A methionine, lying among valines and leucines on the strands of a DUF4440 domain-containing protein from Algoriphagus, marked the site offered to a 63-residue minibinder. Every structure here came from a model, and effects on binding were predicted from those models rather than measured.

Target sequence: MKKCLLIFAIIYCCNAPLFAQSKTELEGKMNELTQALLSENVEKLRALTSPQLSYGHSGGVIESQKAFLKIFEEKINDYETWDISEQEISYASEDLGIVRHLVNGSIWVDGELRKLNLGVMLVWVKEEGEWKLLARQAYRRP

Starting binder: MEEEAREAFEELEPEILEEEDGGWHFKYAEYKGKRFLFLVHVEEDEDGDKSVELVHYFNLDKL

The predicted pose of the binder on its target:
Amino acid sequence: MKKCLLIFAIIYCCNAPLFAQSKTELEGKMNELTQALLSENVEKLRALTSPQLSYGHSGGVIESQKAFLKIFEEKINDYETWDISEQEISYASEDLGIVRHLVNGSIWVDGELRKLNLGVMLVWVKEEGEWKLLARQAYRRP
Amino acid sequence: MEEEAREAFEELEPEILEEEDGGWHFKYAEYKGKRFLFLVHVEEDEDGDKSVELVHYFNLDKL
């Protein structure tokens, strides 16, 4: 009768996923955001972002949510590649997550391919139970 | 800018100058029961003197 108890010990070792679940959620949200950017999917970008969005570009322009979405509605840029690396996720609070990563990307602007080597900081906030991108700031790397 | 956000940033600024290298940072602060998030840029001149620019802020309780 005691020979079945070892199976239950393996189940109890799975409690660690509860502490990793919020990082998994933001990893998923970052993947959704990246795919929405690459596909230029306006409705997904609207759903992923806060109405209070501050979207800062490496050139110094900062966009509201409305201005950010307008770029995609009007197809102003054409994203060729957007490769994310060295992503780090941390939490300032239960409802506020900070992401840092690097981007090696390329975009077509006026028929010219421009290559970008960026550092990026992002802030996700939980609004009404849903993670929304509140802020993103990019900067050029040497 | 809200008065309490300005006051919070004025208290935070010396810590930013002490703790952060040049570049871009998000800084979280709680002040008088309110939660703020600041986007800052830290610049360092040739003499090693640092300055901080407040680029944007959020009152996280008013989102």

The binder began with three strands and a loop against the target. Its Trp24 made a backbone hydrogen bond to target Arg100 and rested against target Met121, Gln137 and Tyr139. Each mutant was built on the running best and compared with it. All substitutions below were in the binder.

The first mutant combined p.Leu37Val and p.Leu63Glu. Leu37, on the second strand, had touched target Val123, while Leu63, at the chain's end, had lain against target Gln52, Val125 and Leu134. The modelled interface deteriorated, and no reliable placement emerged. A shorter side chain or a charge beside nonpolar residues could each have been responsible.

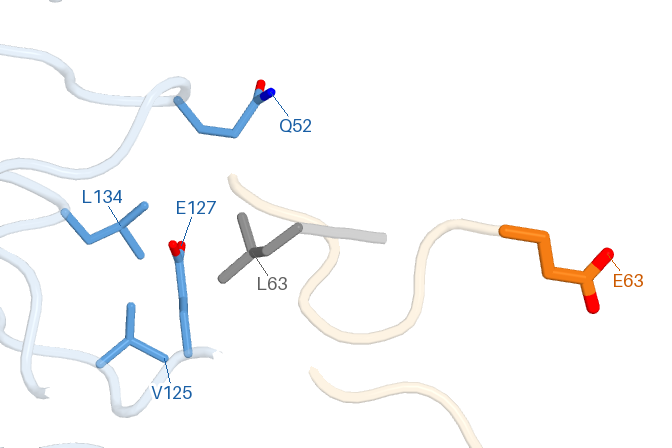
The p.Leu63Glu variant overlaid on the earlier pose near target Gln52, Val125, Glu127 and Leu134, with the old side chain gray, the new one orange and target residues blue. Only one of the repeated predictions is pictured each time, with dashes for its possible hydrogen bonds; the text goes by what most predictions agree on, which may be fewer bonds.

The substitution p.Gly23Asn changed a loop residue that had no persistent contact with the target. This mutant was predicted to bind better and became the running best. Asn23 made no lasting contact either, so any benefit was probably indirect, perhaps a less flexible loop just before Trp24.

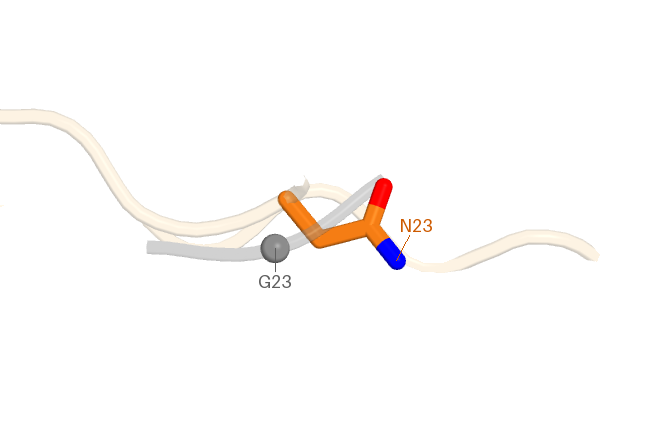
The p.Gly23Asn site, with no target residue near enough to draw.

Next came p.His25Leu with p.Phe58Thr. His25, on the first strand, had grazed target Arg100 and Met121, and Phe58, on the third, had covered target Ser54, Leu134 and Ala135. The modelled interface deteriorated sharply. With no dependable pose to inspect, this mutant alone could not show which change mattered.

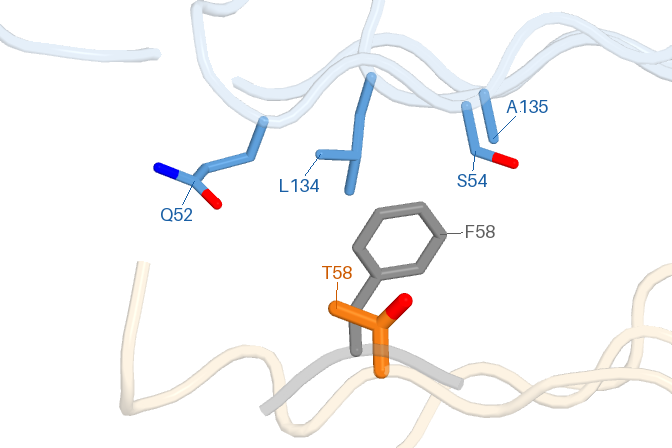
The p.Phe58Thr site with target Gln52, Ser54, Leu134 and Ala135.

Tried by itself, p.His25Leu again replaced the histidine at the fringe of target Arg100 and Met121. Predicted binding was worse. Leu25 only brushed Met121, and neighbouring binder Trp24 lost both its backbone hydrogen bond to Arg100 and its packing against Met121. A nonpolar side chain here may have shifted the strand, at its neighbour's expense.

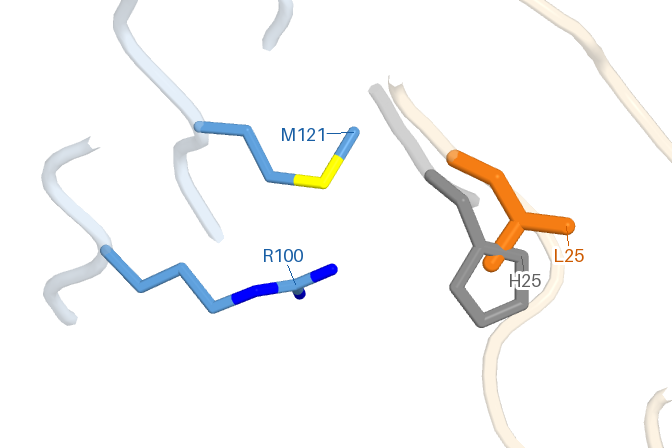
The p.His25Leu site with target Arg100 and Met121.

Another mutant paired p.Glu43Asp, at a second-strand position without regular target contact, with p.Phe58Thr, which removed the ring from target Ser54, Leu134 and Ala135. The modelled interface improved, and both substitutions joined the running best. Asp43 stayed clear of the target and Thr58 kept only Leu134, but binder Phe26 gained target Arg136 and binder His56 gained target Ile62. A small, strand-favoring threonine may have let the binder settle differently, though its effect was not separated from that of Asp43.

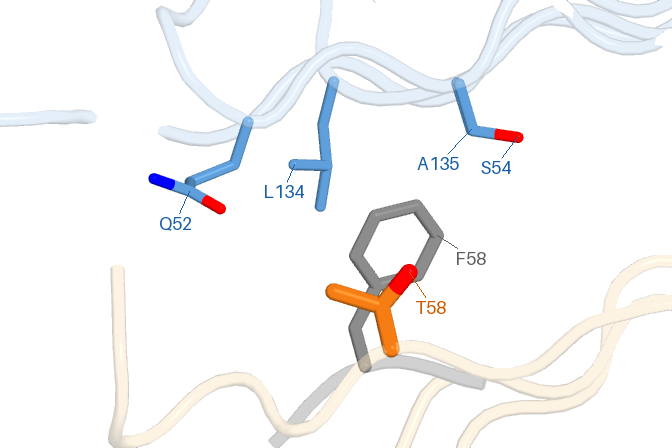
The p.Phe58Thr substitution beside target Gln52, Ser54, Leu134 and Ala135.

The substitutions p.Phe26Leu and p.Leu37Met altered the middle of the interface. Phe26, on the first strand, had spanned target Met121, Val123, Ala135, Arg136 and Gln137, and Leu37 had also met Val123. The mutant was predicted to bind far worse and could not be placed with confidence. Leucine may have covered too little of the surface under the flat ring, but the more flexible Met37 could also have contributed.

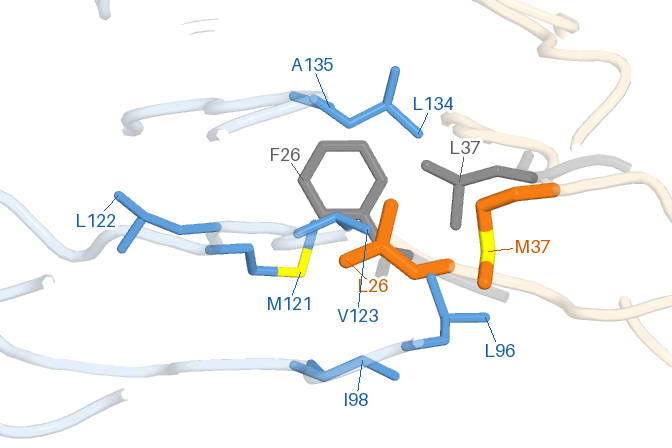
The p.Phe26Leu and p.Leu37Met sites among target residues including Leu96, Met121, Val123 and Ala135.

In p.Phe38Leu with p.Asp61Asn, neither the second-strand phenylalanine nor the loop aspartate had been in sustained contact with the target. Predicted binding improved, making this the running best. The new residues also stayed off the target, while binder Arg35 added a hydrogen bond to target Ser93 alongside its salt bridge to target Asp95. The contacts did not reveal how this arose, or from which substitution.

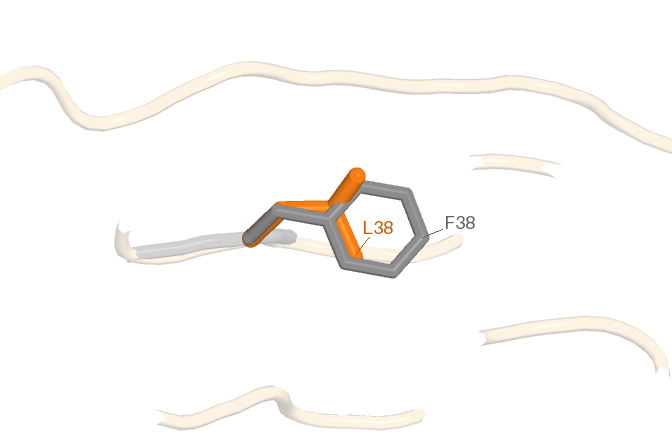
The p.Phe38Leu site, with no target residue within drawing range.

On the third strand, p.His56Phe replaced a histidine that leaned against target Ile62. A large deterioration of the modelled interface followed, leaving no trustworthy pose. Phenylalanine might have seemed a natural partner for isoleucine, but it is bulkier than histidine and lacks its hydrogen-bonding nitrogens, which may have mattered with target Ser54 nearby.

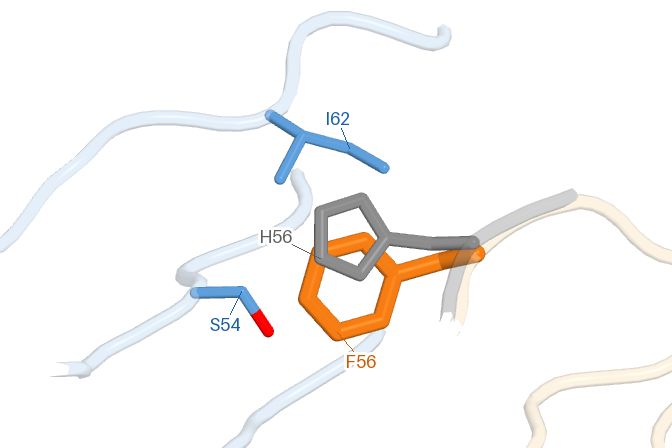
The p.His56Phe variant overlaid on the earlier pose beside target Ser54 and Ile62.

With p.His25Ser, the residue skimming target Arg100 and Met121 became smaller while remaining polar. Predicted binding was essentially unchanged, and the running best was retained. Ser25 made the same glancing contacts. Set beside the leucine result, this suggested that polarity mattered more here than the ring.

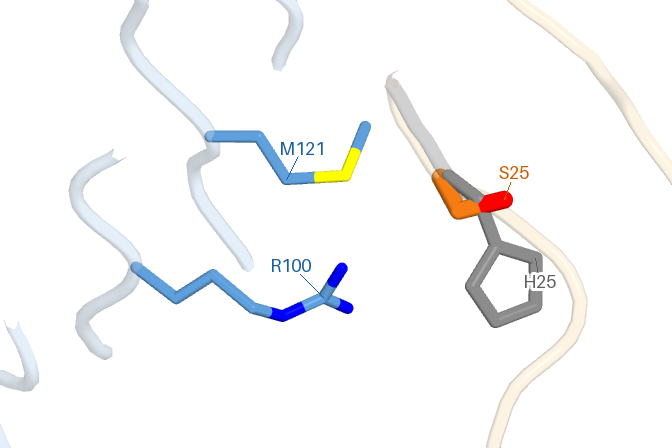
The p.His25Ser site with target Arg100 and Met121.

The single substitution p.Leu37Phe put an aromatic ring where leucine had met target Val123. The mutant was predicted to bind much worse, and its position on the target was uncertain. The space probably could not take a large, rigid ring, hydrophobic though it was.

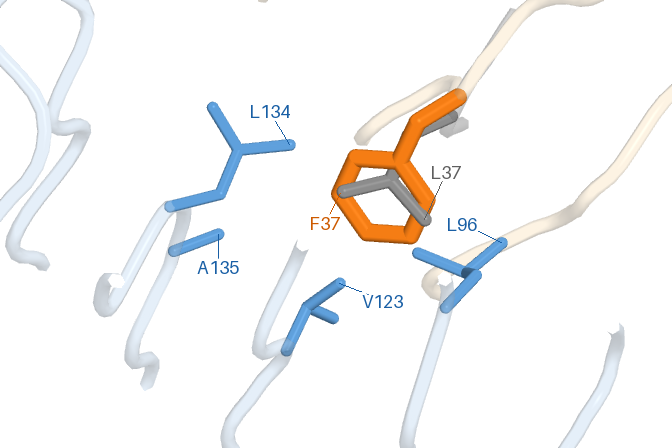
The p.Leu37Phe site with target Leu96, Val123, Leu134 and Ala135.

Both leucines changed in p.Leu37Ala with p.Leu63Phe, the former having touched target Val123 and the latter target Gln52, Val125 and Leu134. The modelled interface deteriorated severely, with no credible arrangement of the partners. Alanine may have left a gap, or phenylalanine may have crowded the loop's contact patch. Neither was tested alone.

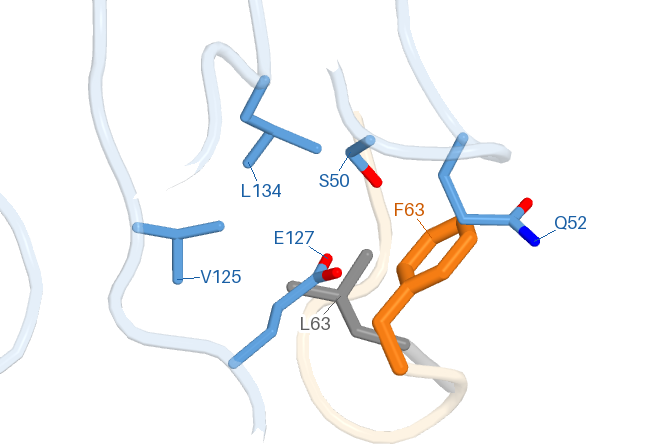
The p.Leu63Phe variant overlaid on the earlier pose near target Gln52, Val125, Glu127 and Leu134.

The pair p.Phe26Met and p.Tyr28Leu removed aromatic rings from the first strand. Phe26 had covered the patch around target Met121 and Val123, and Tyr28 had rested on target Ala92 and Leu96. Predicted binding was far worse, and no pose could be relied on. As with the earlier leucine, an aliphatic chain at position 26 may have been a poor stand-in for the ring, though the second substitution clouded that inference.

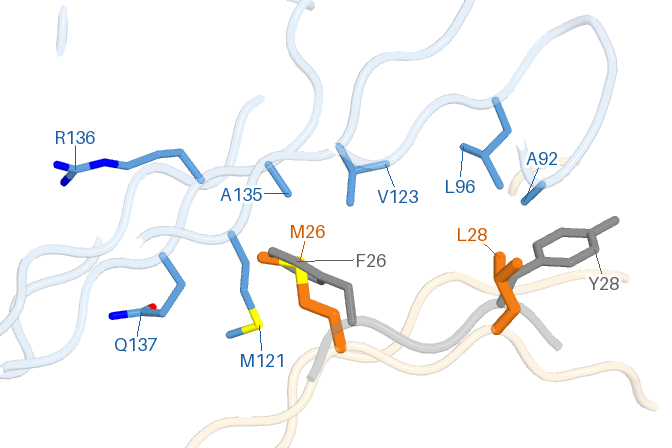
The p.Phe26Met and p.Tyr28Leu sites with target residues including Ala92, Leu96, Met121 and Val123.

On its own, p.Tyr28Lys exchanged the ring against target Ala92 and Leu96 for a charged chain. The modelled interface deteriorated greatly and yielded no convincing placement. Lysine probably suited these nonpolar partners poorly, even with target Asp95 close by.

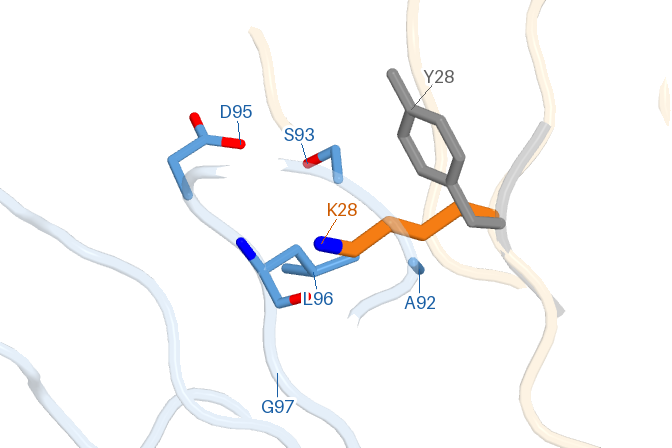
The p.Tyr28Lys variant overlaid on the earlier pose near target Ala92, Ser93, Asp95 and Leu96.

A further mutant joined p.Tyr28Leu to p.Leu37Ile, changing the tyrosine on target Ala92 and Leu96 and the leucine on target Val123. The modelled interface held about level, so the running best stayed. Leu28 kept Ala92 but lost Leu96, while Ile37 reached both Leu96 and Val123. Isoleucine may have made up for the smaller residue at 28. That tolerance also pointed to Met26 as the likelier cause of the earlier loss with p.Phe26Met and p.Tyr28Leu.

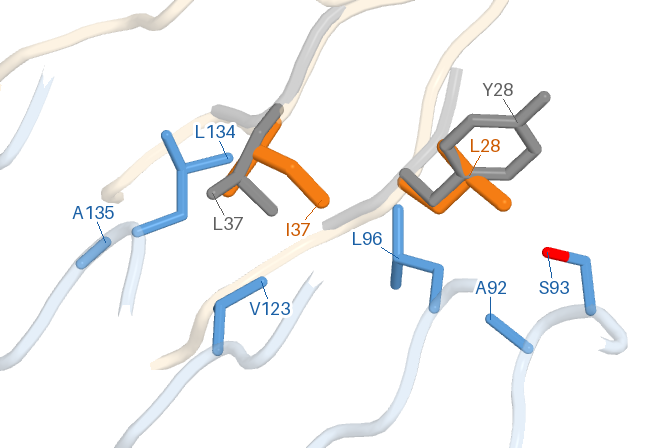
The p.Leu37Ile and p.Tyr28Leu sites with target residues including Ala92, Leu96 and Val123.

The substitution p.His25Leu returned, now with p.Arg35Tyr. His25 had lightly touched target Arg100 and Met121, and Arg35, on the second strand, had bonded to target Ser93 and Asp95. This mutant was predicted to bind far worse and had no well-defined pose. Tyrosine could not form the salt bridge, which plausibly added to the cost already seen for Leu25.

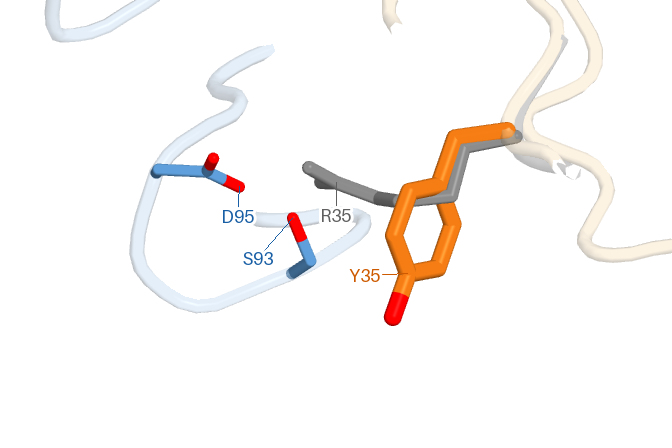
The p.Arg35Tyr variant overlaid on the earlier pose beside target Ser93 and Asp95.

In p.Tyr28Trp with p.Thr58Pro, the outgoing tyrosine had contacted target Ala92 and Leu96, and the threonine target Leu134. The modelled interface suffered a large deterioration, and the binder's placement became doubtful. Proline lacks a backbone amide hydrogen and may have disrupted the third strand, while tryptophan may have been too large.

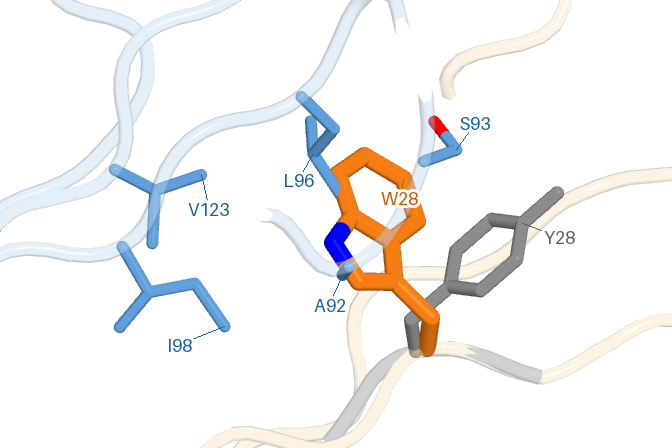
The p.Tyr28Trp variant overlaid on the earlier pose near target Ala92, Leu96, Ile98 and Val123.

The best design overall carried p.Gly23Asn, p.Phe38Leu, p.Glu43Asp, p.Phe58Thr and p.Asp61Asn. It had a confidently modelled interface and was predicted to bind far better than the start, although only position 58 among these lay against the target.

Best design: MEEEAREAFEELEPEILEEEDGNWHFKYAEYKGKRFLLLVHVDEDEDGDKSVELVHYTNLNKL

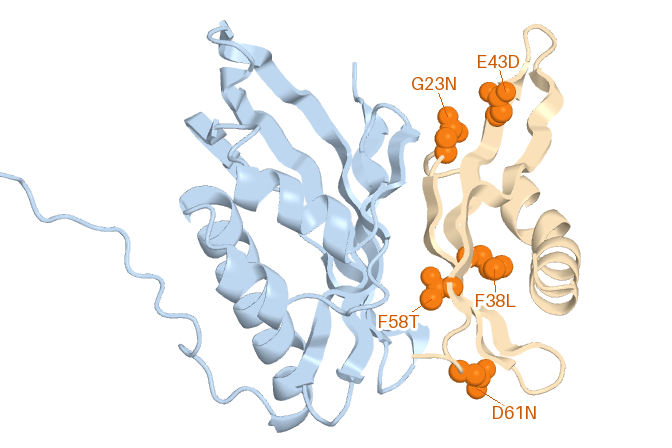
The whole final complex, with the target pale blue, the binder pale orange and side chains that differ from the start as orange spheres.

Overall, the predictions favored a hydrophobic strand face with polar anchors at its edges. Binder Trp24 and Phe26 covered the area around target Met121, with the Trp24 backbone bonded to target Arg100, and Arg35 engaged target Ser93 and Asp95. Binder Leu39, Leu60 and Leu63 added packing against target Gln137, Leu96 and Val125, respectively. The models preferred leucine or isoleucine at binder position 37, an uncharged residue such as tyrosine at 28, a polar residue at 25 and histidine at 56, and they accommodated a small threonine at 58.

The clearest things to avoid, each predicted to weaken binding on its own, were leucine at 25, lysine at 28 and phenylalanine at 37 or 56. Replacing Phe26, Arg35 or Leu63, or putting proline at 58, was disfavored only in paired substitutions, so those cautions were less certain. Positions off the interface also deserved attention, since every predicted gain included a change at one.